Interviewer: The target is a bacterial histidine phosphatase family protein.

Target sequence: MSEAAQPDEDRPRHRLILLRHAKSAWDQPELADHDRPLAPRGVRAAKSMGLFMAEQGLLPDLILCSSATRALDTLELAERKWSTSITAEIDRGLYLCGVEGFIRRLRQVETAPRSIMIIAHNPDLHDFGLSLLRPADMDSEGAIAMRRKYPTAALAVFDLDIPDWSALPDAPTGDLALFRTPKSLMAMAG

Starting binder: MSDRRDDVFVLHIRKENGRTVYDAYDKDEGFGAPIATFAADDPTPAEVRAFYKEARAELRRRRRRR

Folding the sequences together gives this model.
């Protein structure tokens, strides 16, 4: 009996997706930073980015999500239009963990997902995205935009040449497949 | 009130007959039975955050008993 078609077996490389949480509100200054909710513009951006990901086939096998309210809200709003089952690990350790923190966390993943998305915070997420850039990508429109700014709800996609996540080296790099911001999505729809 | 900085739990989100279902698991006990479940036709972020707080509290209770 011939094998049923399985897109997973057509060898997507290990894929890392970096999503910065959407814009948070400042209208309640008494709230701790960890607990600050999204602003209305952030709500719209999270929904738009989630729809874009579904339309482009960018749904991750596993999500590593910061426990901060704005990251959780971004996840909830982004997944509304996703039709597949989603596994997420909610981890306070992703709240301001630095580049090395992301690398250590990725190495701890045990389920062998083909793709992982991290939902987290700047400057750490921006620094990680920049550290992943290869020389061949430095002049791409995406890399130029990323070096300029990593806005809230922006999405970067990297393809990594690793055998598994536990083998992630100390200074990993990947090919930048895509960088999109909410502003760039609105211009494309336009 | 929580001071657990390294609390990690697994969340499985699925769509079922127009509802969104959130199952939380203790990663250390596998996926046999969730520690908490929440389902709604059109959940709001506030409702889901309340579920997260409940799930985290249940996780801590179970870990203290171990």
């Amino acid at each position: 009996m011939s094998e049923a078609a399985q897109p997973d077996e057509d060898r997507p490389r290990h894929r890392l997706i970096l999503l910065r949480h959407a814009k948070s509100a400042w209208d309640q200054p008494e709230l701790a930073d960890h607990d600050r909710p999204l602003a209305p513009r952030g709500v719209r951006a999270a929904k738009s980015m989630g729809l874009f990901m579904a339309e482009q086939g960018l749904l991750p096998d596993l999500i590593l999500c910061s426990s901060a309210t704005r990251a959780l809200d971004t996840l909830e709003l982004a997944e509304r239009k996703w039709s597949t089952s989603i596994t997420a690990e909610i981890d306070r350790g992703l709240y301001l963990c630095g580049v090395e923190g992301f690398i250590r966390r990725l190495r701890q993943v045990e389920t062998a997902p083909r793709s992982i998305m991290i939902i987290a915070h700047n400057p750490d997420l921006h620094d990680f995205g920049l550290s992943l850039l290869r020389p061949a990508d430095m002049d791409s429109e995406g890399a130029i935009a990323m070096r300029r700014k990593y806005p809230t709800a922006a999405l970067a996609v990297f393809d990594l040449d690793i055998p598994d996540w536990s083998a992630l080296p100390d200074a990993p790099t990947g090919d930048l497949a895509l960088f999109r911001t909410p502003k760039s999505l609105m211009a494309m729809a336009g | 009130m929580s001071d657990r900085r390294d609390d990690v739990f697994v969340l499985h989100i699925r769509k079922e007959n127009g509802r969104t279902v959130y199952d939380a698991y203790d990663k250390d006990e596998g996926f046999g039975a969730p520690i908490a479940t929440f389902a709604a036709d059109d959940p709001t972020p506030a409702e889901v955050r309340a579920f997260y707080k409940e799930a985290r509290a249940e996780l801590r209770r179970r870990r203290r008993r171990r």

Designer: All structures and binding effects here are computed, and none has been tested experimentally.

Interviewer: The first trial combines F9Y and V48A. The binder's Phe9, on its first strand, pairs backbones with target Ile90 and packs against it. Val48, on its helix, rests on target Glu76. Good or bad for binding?

Designer: Very bad, the predictions say. No reliable bound arrangement emerges. Alanine may leave a gap over Glu76, but this trial cannot separate the changes.

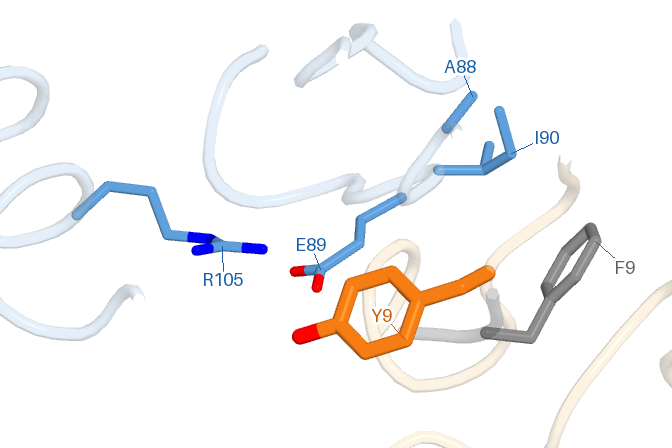
F9Y overlaid on the parent's pose near target Glu89 and Ile90, with the old side chain gray, the new one orange and target residues blue. Here and below, any dashes link polar atoms that lie close in one sampled model; the text counts only contacts that most of the models share.

Interviewer: Next come R5M and R49K. The binder's loop residue Arg5 has no lasting contact, while helix residue Arg49 packs on target Thr69 and forms a salt bridge with Asp73. What is the expected affinity change?

Designer: A large decrease. Met5 stays unengaged, and Lys49 keeps Thr69 but loses the bridge. Arginine's longer reach may matter, though Met5 could share the blame.

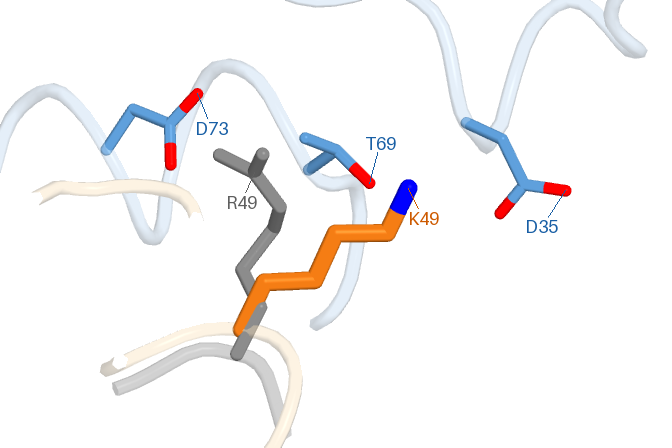
R49K with target Thr69 and Asp73.

Interviewer: The binder's Lys15, on the first strand, forms a salt bridge with target Glu79 and a hydrogen bond to the Trp82 backbone. Is binding diminished by K15D?

Designer: Yes, severely in the prediction, which finds no dependable pose. Aspartate probably repels Glu79, and it cannot donate that hydrogen bond.

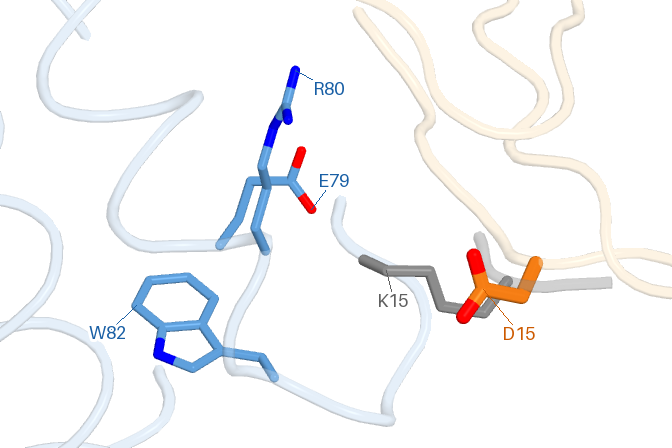
K15D with target Glu79 and Trp82.

Interviewer: Binder Thr20, on the second strand, grazes target Glu79, and helix residue Tyr52 lies against target Leu72. Do T20R and Y52P improve complementarity?

Designer: No, predicted binding worsens sharply, and the binder's placement becomes uncertain. Proline removes the ring and tends to break helices, making it the likelier culprit, though it is not tried alone.

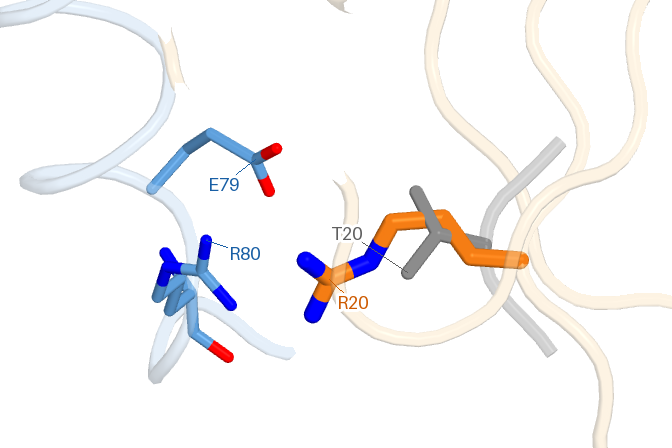
T20R overlaid on the parent's pose near target Glu79 and Arg80.

Interviewer: How would F9R, replacing the binder's ring against target Ile90, change engagement?

Designer: It weakens modelled engagement. The backbone bond survives, but the side-chain packing goes. Binder Lys15 and Tyr52 pick up target Ser83 and Ile90 respectively, which apparently cannot make up for the ring's hydrophobic cover.

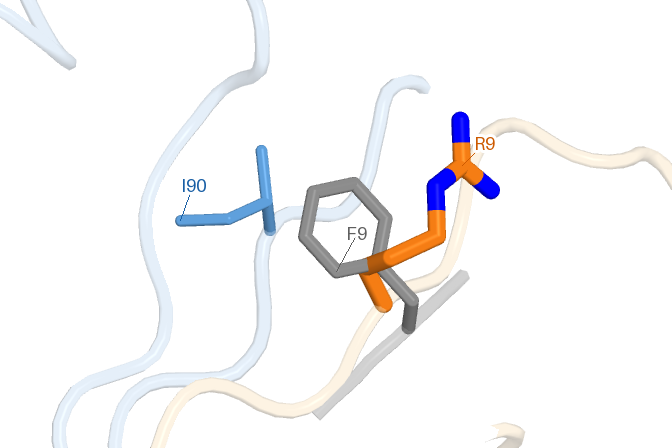
F9R with target Ile90.

Interviewer: The binder's His12, on the first strand, leans on target Ser85. Is H12Y good or bad for binding?

Designer: Neither, by the prediction. Tyrosine keeps the packing and adds a hydrogen bond to Ser85, perhaps worth little because water can serve equally well. The parent stays.

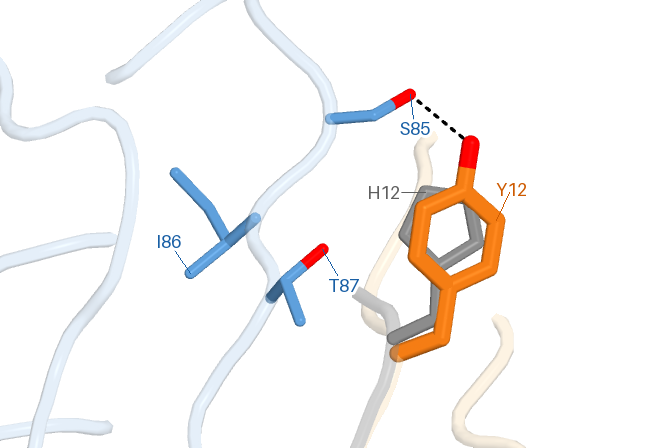
H12Y with target Ser85.

Interviewer: Binder Val8 sits against target Asp91, and its strand neighbor Phe9 covers Ile90. What affinity change is expected from V8L with F9K?

Designer: A decrease. Leu8 leaves Asp91 and only brushes Ile90, while Lys9 keeps just the backbone bond. Other contacts shift too. As with arginine, losing the ring plausibly hurts, but Leu8 may contribute.

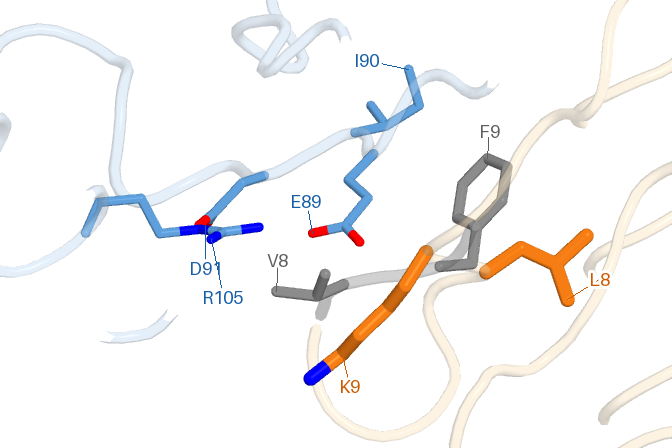
F9K and V8L with target Ile90 and Asp91.

Interviewer: The binder's loop residue Asp7 skims target Ile90, Asp91 and Arg92, and Val48 rests on Glu76. Is binding diminished by D7Q with V48Q?

Designer: Yes, it is predicted to be. Yet Gln7 packs on target Arg92 and pairs with its backbone, and Gln48 still meets Glu76, so the contacts don't explain the loss.

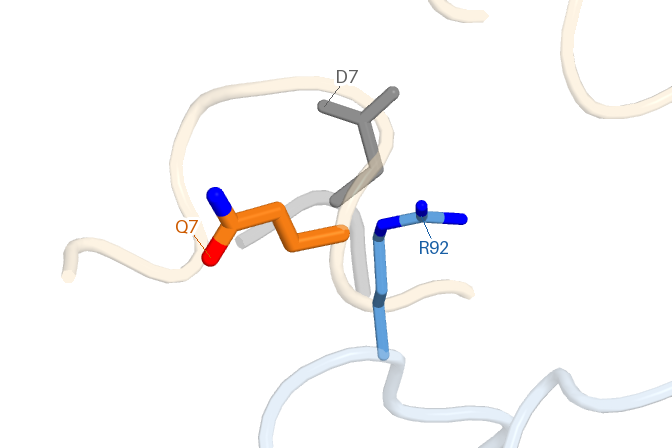
D7Q with target Arg92.

Interviewer: Do R5S and H12V improve complementarity? In the binder, Arg5 is unengaged and His12 leans on target Ser85.

Designer: Yes, computed binding improves, and this becomes the parent. Ser5 stays free, and Val12 lightly touches target Ser85 through Thr87. Binder Asp7 gains a salt bridge with target Arg92, while Leu11 loses its packing on target Ala88. Valine suits strands and may steady this one, but either change could be responsible.

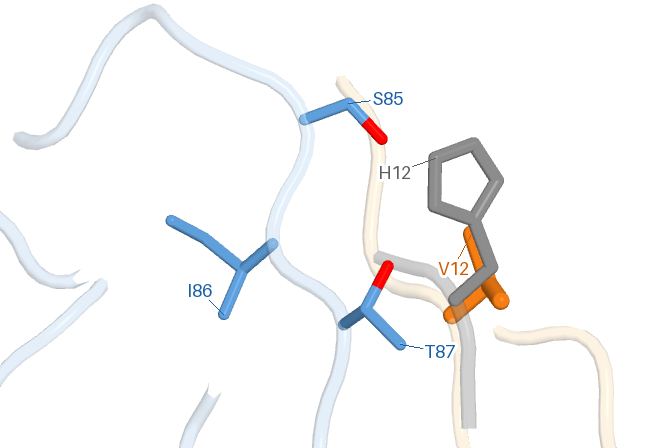
H12V with target Ser85, Ile86 and Thr87.

Interviewer: Binder Lys15 now engages both the charge and the backbone of target Glu79. Pro45, early in the helix, touches target Leu77. How would K15R with P45L change engagement?

Designer: It strengthens predicted engagement, and both changes carry forward. Arg15 keeps Glu79 and also reaches the target's Arg80 backbone. Leu45 spreads across target Asp73, Glu76 and Leu77, and binder Tyr22 switches from Glu79 to Glu76. Extra hydrogen bonding and broader packing could each help.

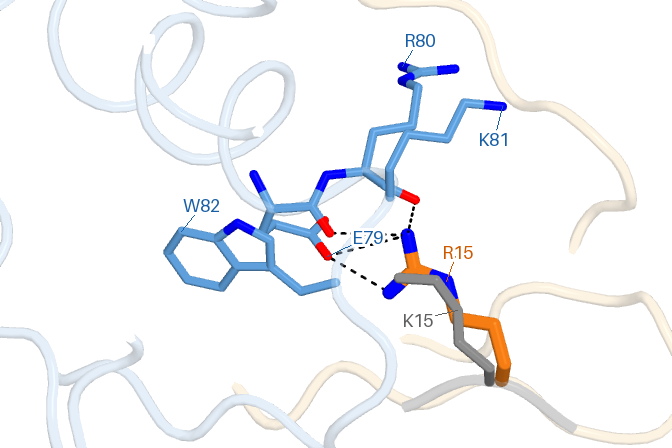
K15R with target Glu79 and Arg80.

Interviewer: Binder Phe9 still covers target Ile90. Is F9Y alone good or bad for binding?

Designer: Neither, in the model, so the parent stays. Tyrosine retains the packing and backbone bond, although binder Arg15 loses its bonds to the target backbone. That points toward V48A as the earlier problem, with the caveat that the parent differs.

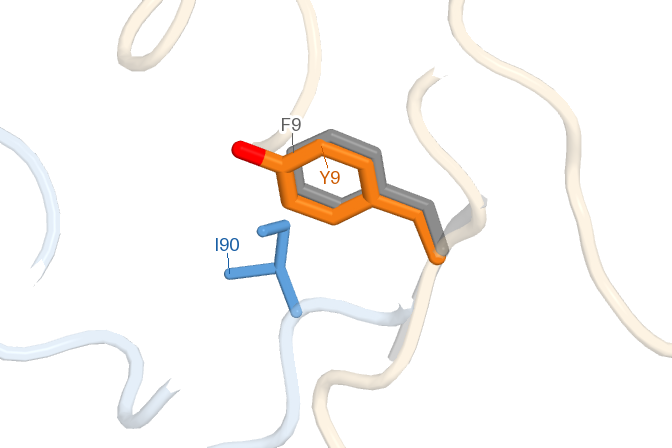
F9Y with target Ile90.

Interviewer: Binder Ile13, on the first strand, packs on target Glu79 and pairs backbones with Ile86. What affinity change is expected for I13D?

Designer: A steep decrease, with no trustworthy pose. Aspartate probably puts a negative charge beside Glu79, and it is also a poor strand former.

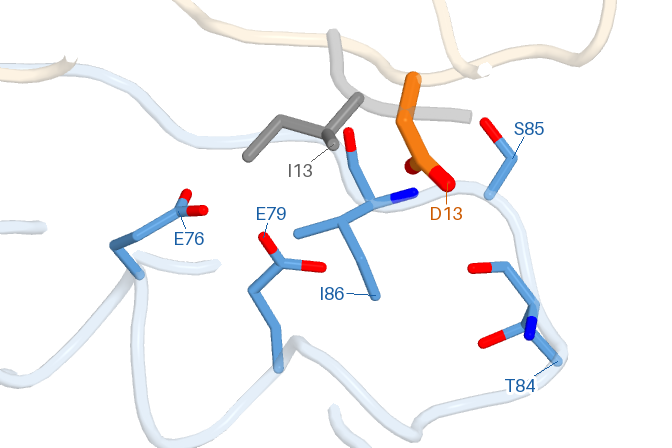
I13D overlaid on the parent's pose near target Glu79 and Ile86.

Interviewer: On the same strand, binder Leu11 pairs backbones with target Ala88 and packs on Ile90. Is binding diminished by L11F?

Designer: No, predicted binding is about the same, and leucine stays. Phenylalanine keeps both interactions, so the site seems to accept bulk without rewarding it.

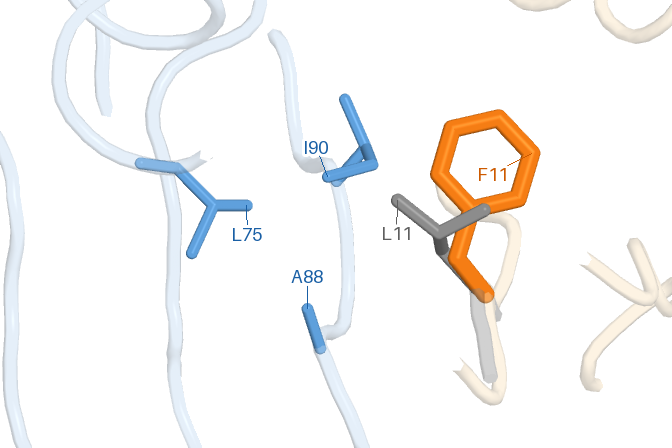
L11F with target Leu75, Ala88 and Ile90.

Interviewer: Does L11A, trimming that binder side chain beside target Ile90, improve complementarity?

Designer: Yes, modelled binding improves, making this the parent. Ala11 keeps only the backbone bond to Ala88, while binder Tyr52 now reaches Ile90. Alanine may open room for that ring, which leucine and phenylalanine would occupy.

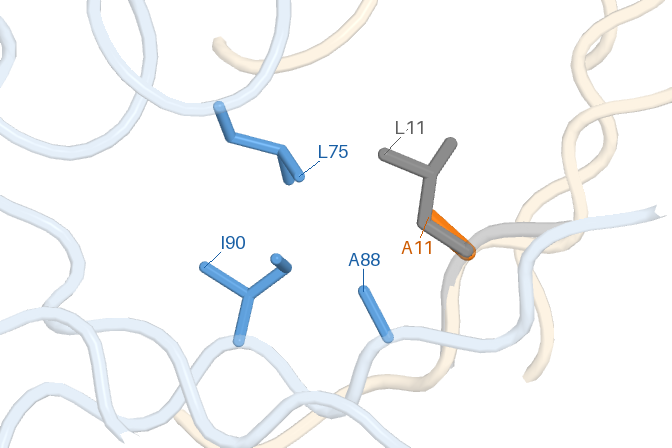
L11A with target Leu75, Ala88 and Ile90.

Interviewer: Binder Tyr52 now spans target Leu72 and Ile90. How would Y52V change engagement?

Designer: It weakens predicted engagement. Valine keeps Leu72 but loses Ile90, and a new salt bridge from binder Arg15 to target Glu76 does not compensate. Valine is probably too short, and it is less suited to a helix.

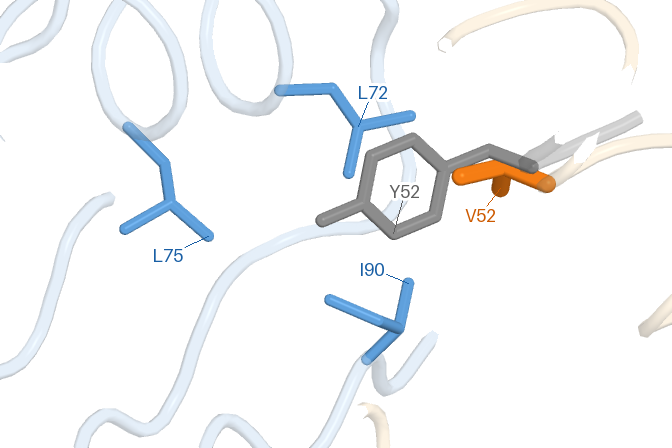
Y52V with target Leu72 and Ile90.

Interviewer: Which design comes out best?

Designer: The one carrying R5S, L11A, H12V, K15R and P45L. Its interface is confidently modelled, and its predicted binding is far better than the start's.

Final binder: MSDRSDDVFVAVIRRENGRTVYDAYDKDEGFGAPIATFAADDPTLAEVRAFYKEARAELRRRRRRR

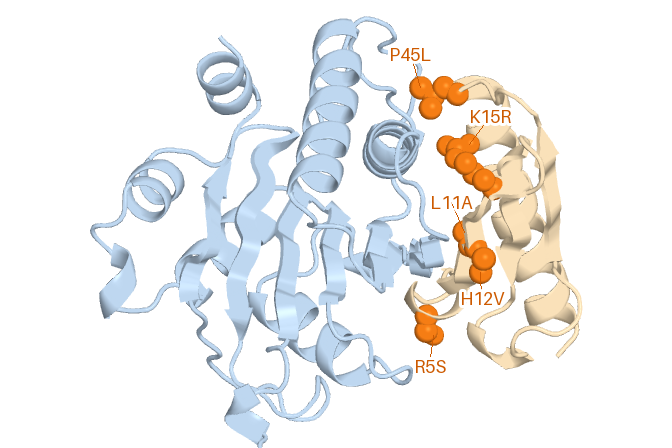
The final complex, with the target pale blue, the binder pale orange and side chains that differ from the start as orange spheres.

Interviewer: What does this target want from a binder?

Designer: The predictions favor a strand whose positions 9, 11 and 13 pair backbones with target Ile90, Ala88 and Ile86. They prefer an aromatic ring at 9, alanine at 11, isoleucine at 13 and a long, positive side chain at 15, near the target's acidic helix.

On the binder's helix, they favor Tyr52 spanning target Leu72 and Ile90. Leu45, Val48 and the Arg49 bridge to target Asp73 also look worth keeping, though those positions are only changed alongside others.

They disfavor aspartate near target Glu79, a positive charge replacing the ring at binder position 9, and valine or probably proline at 52.